Interviewer: A tyrosine sits midway along the target strand at the heart of this site. The target is a resolvase/invertase-type recombinase catalytic domain-containing protein from an unclassified Desulfosporosinus.

Its sequence is: MKNRIKQQGNRVWIYCRVAHPDDMALKFQQEQMAEYARKQGWEVVGITAEQGSGLDFNRKGLKEVMEVVKAGRVDIVLAKSVCRIGRDMCRIMACVDEMDEYGVKLMTADNGELNFKPLRAVIYCRVGPEEQLRL

The starting 63-residue minibinder is: HSKEIIEIFIFADDEELRKMIEKHVEKIKHKSPKEIIELLKQFIEEELQKRGYNVMIIVDEDQ

Co-folded model of the target and the binder:
């Protein structure tokens, strides 16, 4: 490629989250995302992994990721899926918008790039036992 | 063995589009979560995409 006008950088920060304490699941998620990044030819420059509620957008790990984004240290934030970022679609969209302000893309292995600007609508479905959806 | 339920949130940039999706959801909301998801995917593919609407469905099964 000889295009010198614009090229997406390849420095990636991996973000992993589990809702309940489960060290094996969290470690597996980290390994999956590191392998995904390797296959994409991306340079993993850091990993944040935490246990926390998807409804709590003041999570320490998510704050760390946003600090990395604002510092210009990465080009991509990588997560397994949308629900790793959180379970509140409005707040997820706000996170994506904030990353975009710093030229950072949010990529997911399961859903591809999260870019809501070309979409006319998003239908967000939460599925599970009623008791668990309330947590 | 708790029964599974589905919560559906619709975010649209146009009120007419939102109402169109809501109307379809109302017709199918009595079905099982799996049936609802399949019907929504079909609705997107067969109705919305044909009209030129770029619509994403996200299914969150995080237990």
């Amino acid at each position: 490629m000889k295009n010198r006008i614009k090229q997406q950088g390849n420095r990636v920060w991996i973000y992993c989250r589990v809702a309940h304490p489960d060290d094996m699941a969290l470690k597996f998620q980290q390994e999956q995302m590191a392998e995904y990044a390797r296959k994409q030819g991306w340079e993993v420059v850091g990993i944040t992994a935490e246990q926390g509620s998807g409804l709590d957008f003041n999570r320490k790990g998510l704050k760390e990721v946003m600090e990395v984004v604002k510092a210009g240290r990465v080009d991509i934030v990588l997560a397994k899926s949308v629900c790793r970022i959180g379970r509140d679609m409005c707040r997820i969209m706000a996170c994506v918008d904030e990353m975009d302000e710093y030229g950072v893309k949010l990529m997911t292995a399961d859903n591809g790039e999260l870019n809501f600007k070309p979409l006319r609508a998003v239908i967000y479905c939460r599925v599970g036992p009623e008791e668990q959806l309330r947590l | 063995h708790s029964k599974e339920i589905i919560e559906i949130f619709i975010f649209a940039d146009d009120e007419e589009l939102r109402k169109m999706i809501e109307k379809h959801v109302e017709k199918i909301k009595h079905k099982s979560p799996k049936e609802i998801i399949e019907l929504l995917k079909q609705f997107i593919e067969e109705e919305l995409q044909k009209r030129g609407y770029n619509v994403m469905i996200i299914v969150d099964e995080d237990q």

How do they meet?

Designer: Binder strands pair with both edges of the target strand carrying that tyrosine, Y124. All structures and outcomes here are computed, with nothing measured.

Interviewer: Take binder changes S2→D, E4→L and I58→R. S2 grazes target P129, E4 touches G128, and I58 lies against V82, M89, V122 and Y124. Should this mutant bind worse?

Designer: Yes, it is predicted to, so the start remains the baseline. No reliable pose emerges; a charge may suit I58's greasy surroundings poorly.

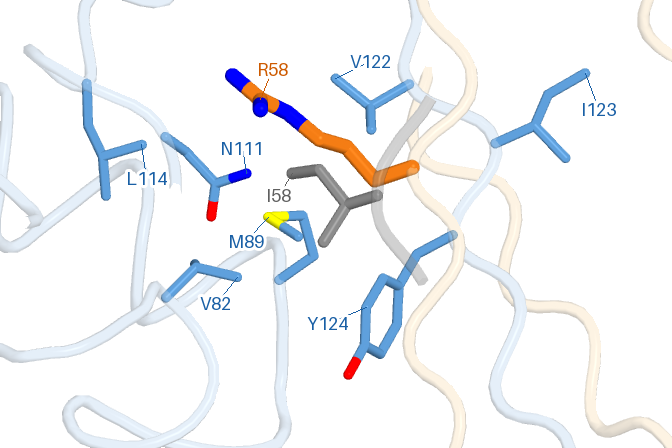
Binder I58→R, old side chain gray and new orange, with target V82, M89 and Y124 in blue. In every panel, a dashed line is a polar contact in that particular model; some don't hold up in repeat predictions, and the text doesn't count them.

Interviewer: L17 touches target R120 and A121, while M56 rests on L119. Would L17→M with M56→R be a gain or a loss?

Designer: A large predicted loss, with no dependable pose. Arginine may disturb the nonpolar contact with target L119, though neither change is isolated.

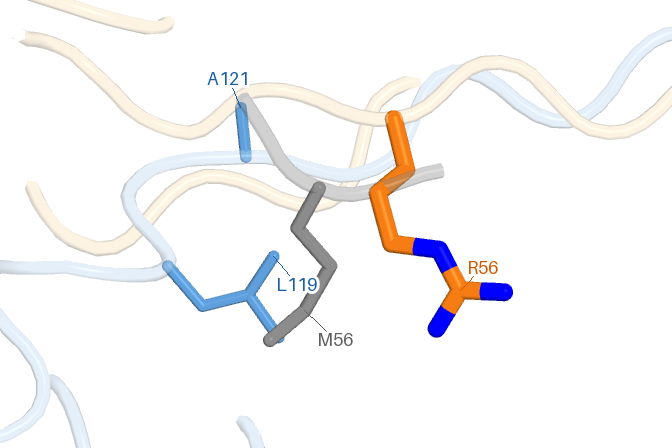
Binder M56→R beside target L119 and A121.

Interviewer: Could S2→A, F9→H and E61→D cost some grip? F9 leans on target Y124 and R126; S2 and E61 brush P129 and V127, respectively.

Designer: No, the modelled grip is about the same, and the baseline stays. A2 settles against target P129, while H9 keeps Y124 but loses R126. Another flat ring may suffice.

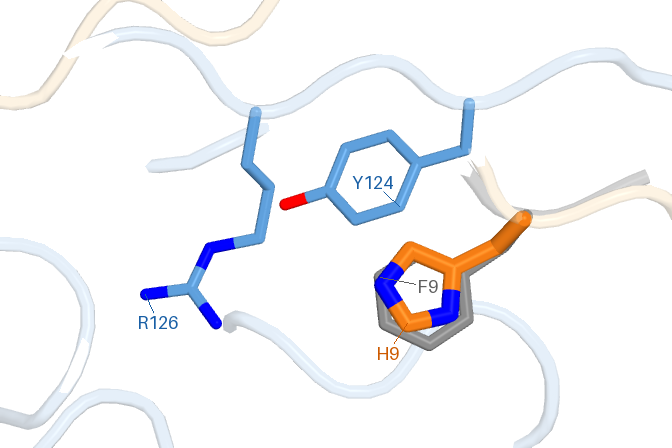
Binder F9→H beside target Y124 and R126.

Interviewer: Should F9→L, D14→Q and I57→N weaken binding? Besides F9's ring, they replace D14, skimming target R120, and I57, touching C125.

Designer: Yes, predicted binding is far worse, with no trustworthy pose. Losing the ring, or putting polar asparagine in a nonpolar spot, could be responsible.

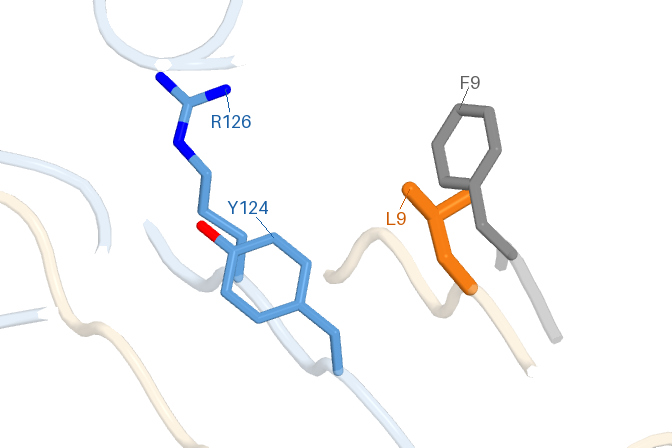
Binder F9→L beside target Y124 and R126.

Interviewer: F11 meets target M89 and M93, I37 grazes V127, and I58 covers the V82 patch. Gain or loss for F11→L, I37→L and I58→M?

Designer: A computed loss, and the pose is uncertain. Everything stays hydrophobic, suggesting that shape matters too.

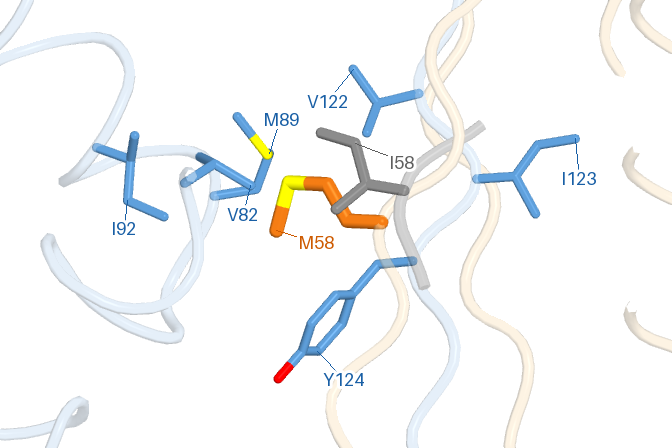
Binder I58→M among target V82, M89 and Y124.

Interviewer: I6 touches target C125 and V127, and D13 forms a salt bridge with R120. Could I6→L with D13→L loosen the grip?

Designer: No, the predicted grip holds about level, and neither is kept. L6 loses target V127, and binder I8 loses C125. Binder D14 takes over the R120 bridge, perhaps compensating.

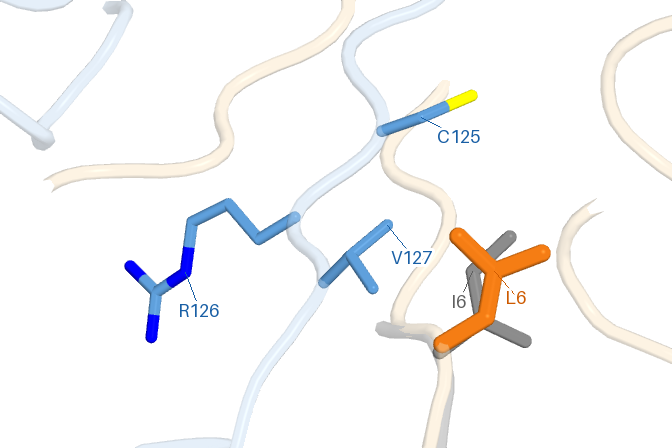
Binder I6→L beside target C125, R126 and V127.

Interviewer: Should E4→V, F9→L and I58→E bind worse? The originals contact target G128, Y124 and the V82 patch, respectively.

Designer: Yes, worse than the baseline in prediction, without a convincing pose. Burying glutamate is a plausible cost, but F9's ring also goes.

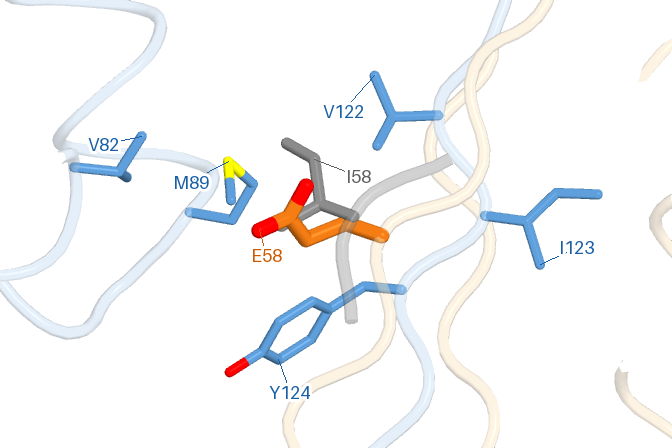
Binder I58→E among target V82, M89 and Y124.

Interviewer: N54 hydrogen-bonds to target P118 and R120, and Q63 to V127 and Q132. Is N54→K with Q63→D a gain or a loss?

Designer: A predicted gain, making a new baseline. K54 loses the P118 bond. D63 meets target A19, R84 and R87, and replaces binder D62 in bridging target R17. An acidic tail plausibly suits this arginine cluster.

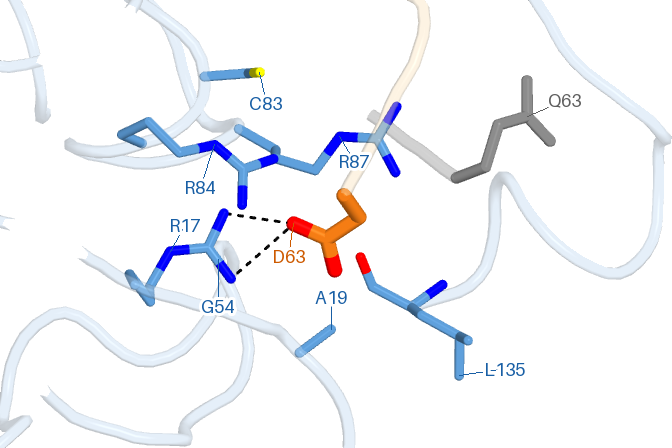
Binder Q63→D near target R17, A19, R84 and R87, with the old binder laid onto the new pose.

Interviewer: Could E7→D, D13→S and I57→L cost grip? E7 bridges target R126 and touches L133, D13 bridges R120, and I57 contacts C125.

Designer: No, the modelled grip tightens, and all carry forward. D7 bridges target R134, S13 hydrogen-bonds to R120, and binder L57 and L40 reach I123. Better packing there may contribute.

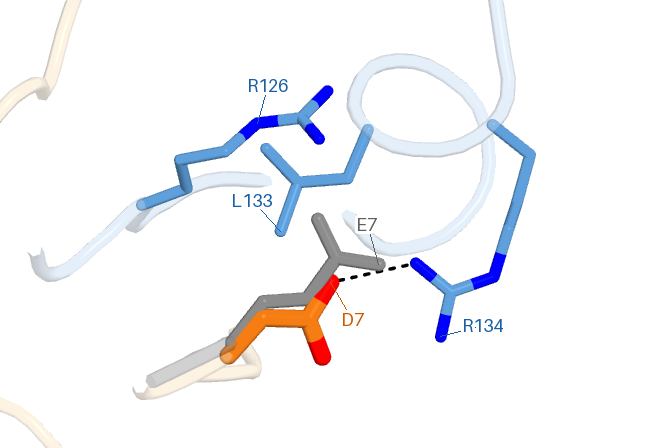
Binder E7→D near target R126, L133 and R134.

Interviewer: S2 now bonds to target E131, I5 lies against E130 and L133, and K54 against P118 and L119. Should S2→Y, I5→S and K54→L bind worse?

Designer: Yes, that is the prediction. L54 preserves its contacts, but Y2 finds no steady partner and S5 keeps only its backbone bond to target G128. Those losses probably outweigh binder D63's new bridge to target R84.

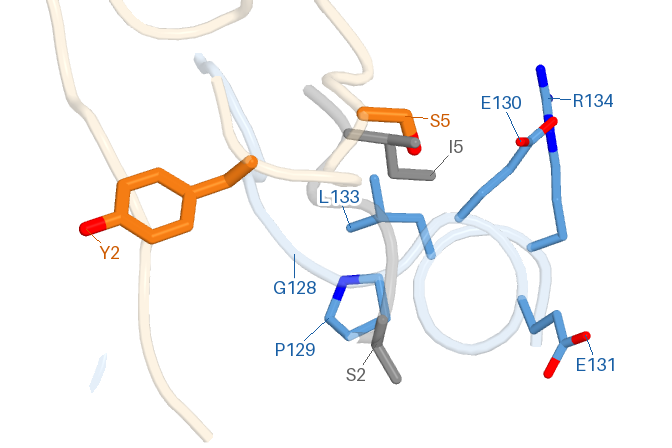
Binder I5→S and S2→Y near target E130, E131 and L133.

Interviewer: Would I5→W with M56→I help or hurt, given that the originals rest on target L133 and L119, respectively?

Designer: It hurts predicted binding greatly, leaving no credible pose. Tryptophan may be too bulky, or branched isoleucine may fit worse than flexible methionine.

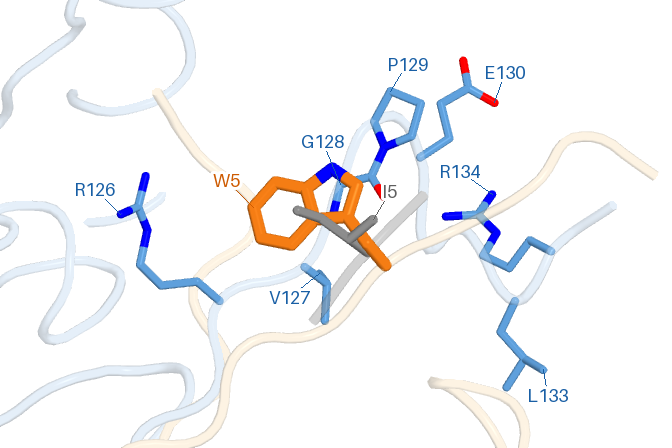
Binder I5→W near target E130, L133 and R134.

Interviewer: Could I6→L with D60→E weaken the hold? I6 touches target C125 and V127; D60 pairs with their backbones, bridges R87 and hydrogen-bonds to Y124.

Designer: Yes, the computed hold loosens. E60 adds a bridge to target R126 but loses the V127 backbone bond, and binder E61 nears like-charged target D110. The longer side chain may strain the pairing.

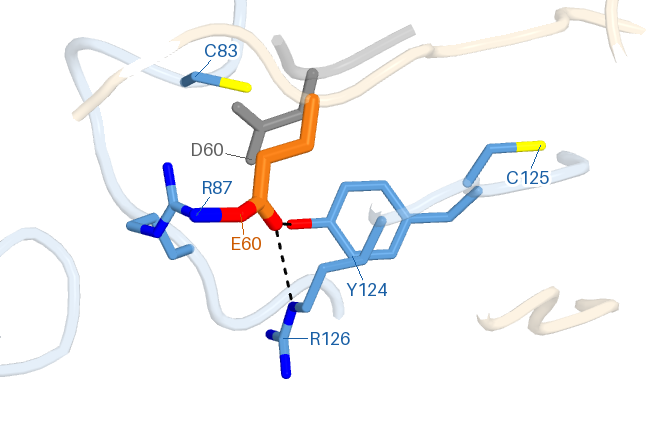
Binder D60→E among target R87, Y124 and R126.

Interviewer: Should L17→I alone, at the helix position touching target R120 and A121, bind worse?

Designer: No, it is expected to bind better and is kept. I17 has the same partners, so its contacts don't explain why. Elsewhere, binder E16 gains a bridge to target R120 and I5 reaches R134, while S13 loses an R120 hydrogen bond and D63 its R87 bridge.

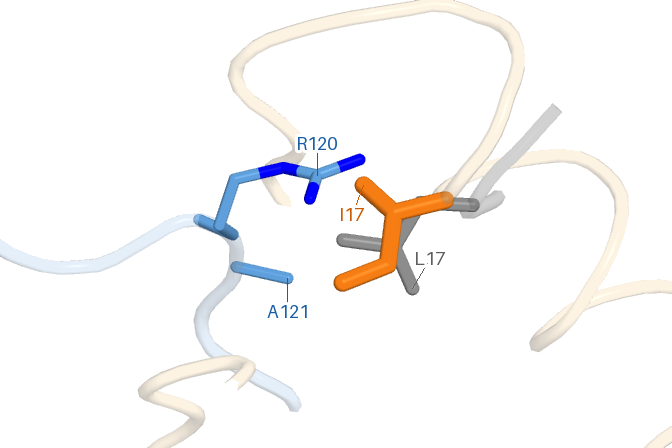
Binder L17→I beside target R120 and A121.

Interviewer: V55 touches target A121 and I123, and D60 bridges R87. Gain or loss for V55→I with D60→S?

Designer: A modelled gain, and both stay. I55 keeps those partners. S60 retains the backbone pairing and hydrogen-bonds to target R87, so the charge seems dispensable here.

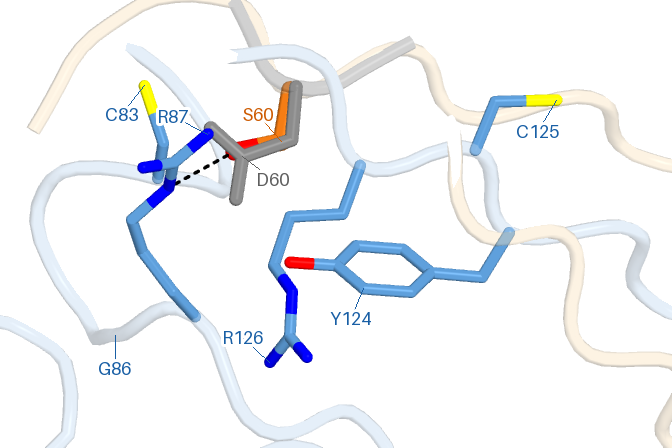
Binder D60→S among target R87, Y124 and C125.

Interviewer: Could I17→F, I44→F and S60→D cost grip? I17 contacts target R120 and A121, I44 touches I123, and S60 bonds to R87.

Designer: No, the predicted grip tightens, giving a new baseline. F17 keeps its partners, F44 has no steady target contact, and D60 regains its R87 bridge and Y124 hydrogen bond. Those may help, though the phenylalanines could also matter.

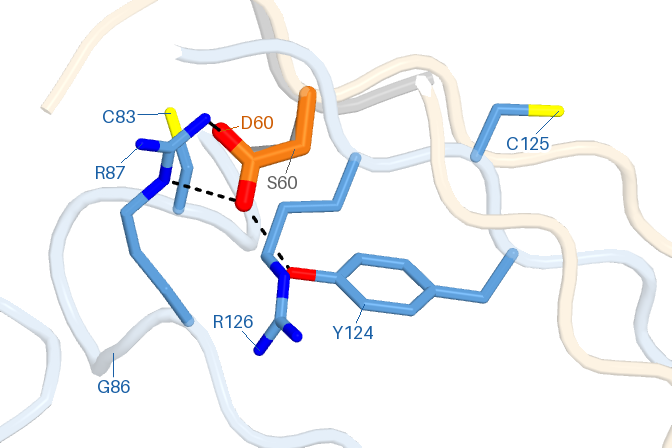
Binder S60→D among target C83, R87 and Y124.

Interviewer: Should F17→Y, I58→Y and V59→L bind worse? F17 touches target R120 and A121, I58 meets V82, M89 and Y124, and V59 skims C125.

Designer: Yes, far worse in prediction, with the pose unresolved. Tyrosine may overfill I58's space, though every replacement there comes with other changes.

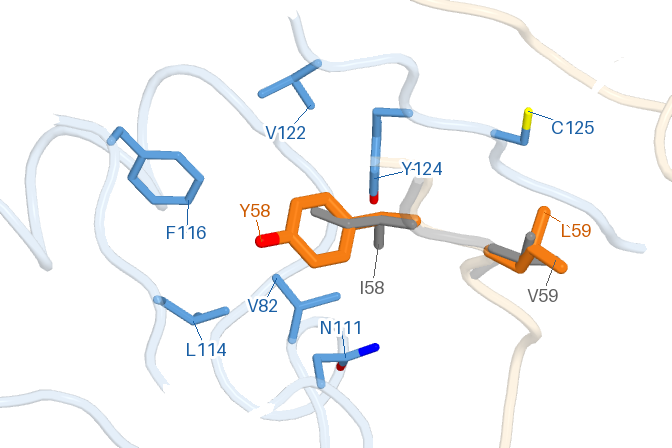
Binder I58→Y and V59→L near target V82, Y124 and C125.

Interviewer: Which design comes out best?

Designer: The baseline carrying E7→D, D13→S, L17→F, I44→F, N54→K, V55→I, I57→L and Q63→D, predicted to bind far better than the start.

Its sequence is: HSKEIIDIFIFASDEEFRKMIEKHVEKIKHKSPKEIIELLKQFFEEELQKRGYKIMLIVDEDD

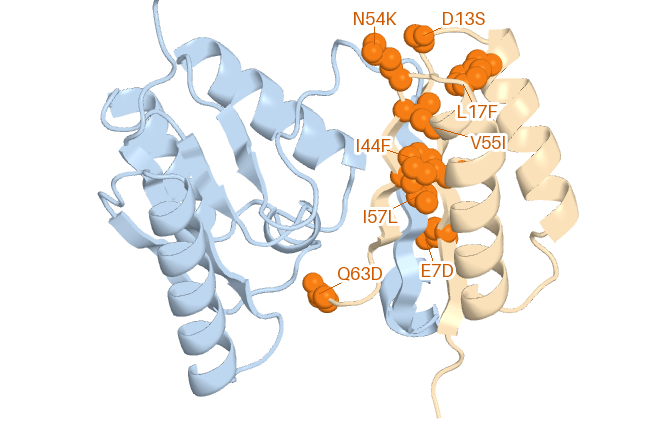
The final complex, target pale blue and binder pale orange, with side chains that differ from the start as orange spheres.

Interviewer: What does this target want from a binder?

Designer: The predictions favor backbone pairing along both edges of the Y124 strand, supported by nonpolar side chains: binder I5 against target L133, F11 and I58 against M89, M56 against L119, and L57 against I123. They favor a ring at binder position 9, and isoleucine or phenylalanine at 17.

Facing the target's arginines, they favor short acidic or polar residues: aspartate at binder positions 7 and 63, and aspartate or serine at 60. They argue against charge or extra bulk at 58, replacing I5 or M56, asparagine at 57 and glutamate at 60, although each warning rests on combined changes.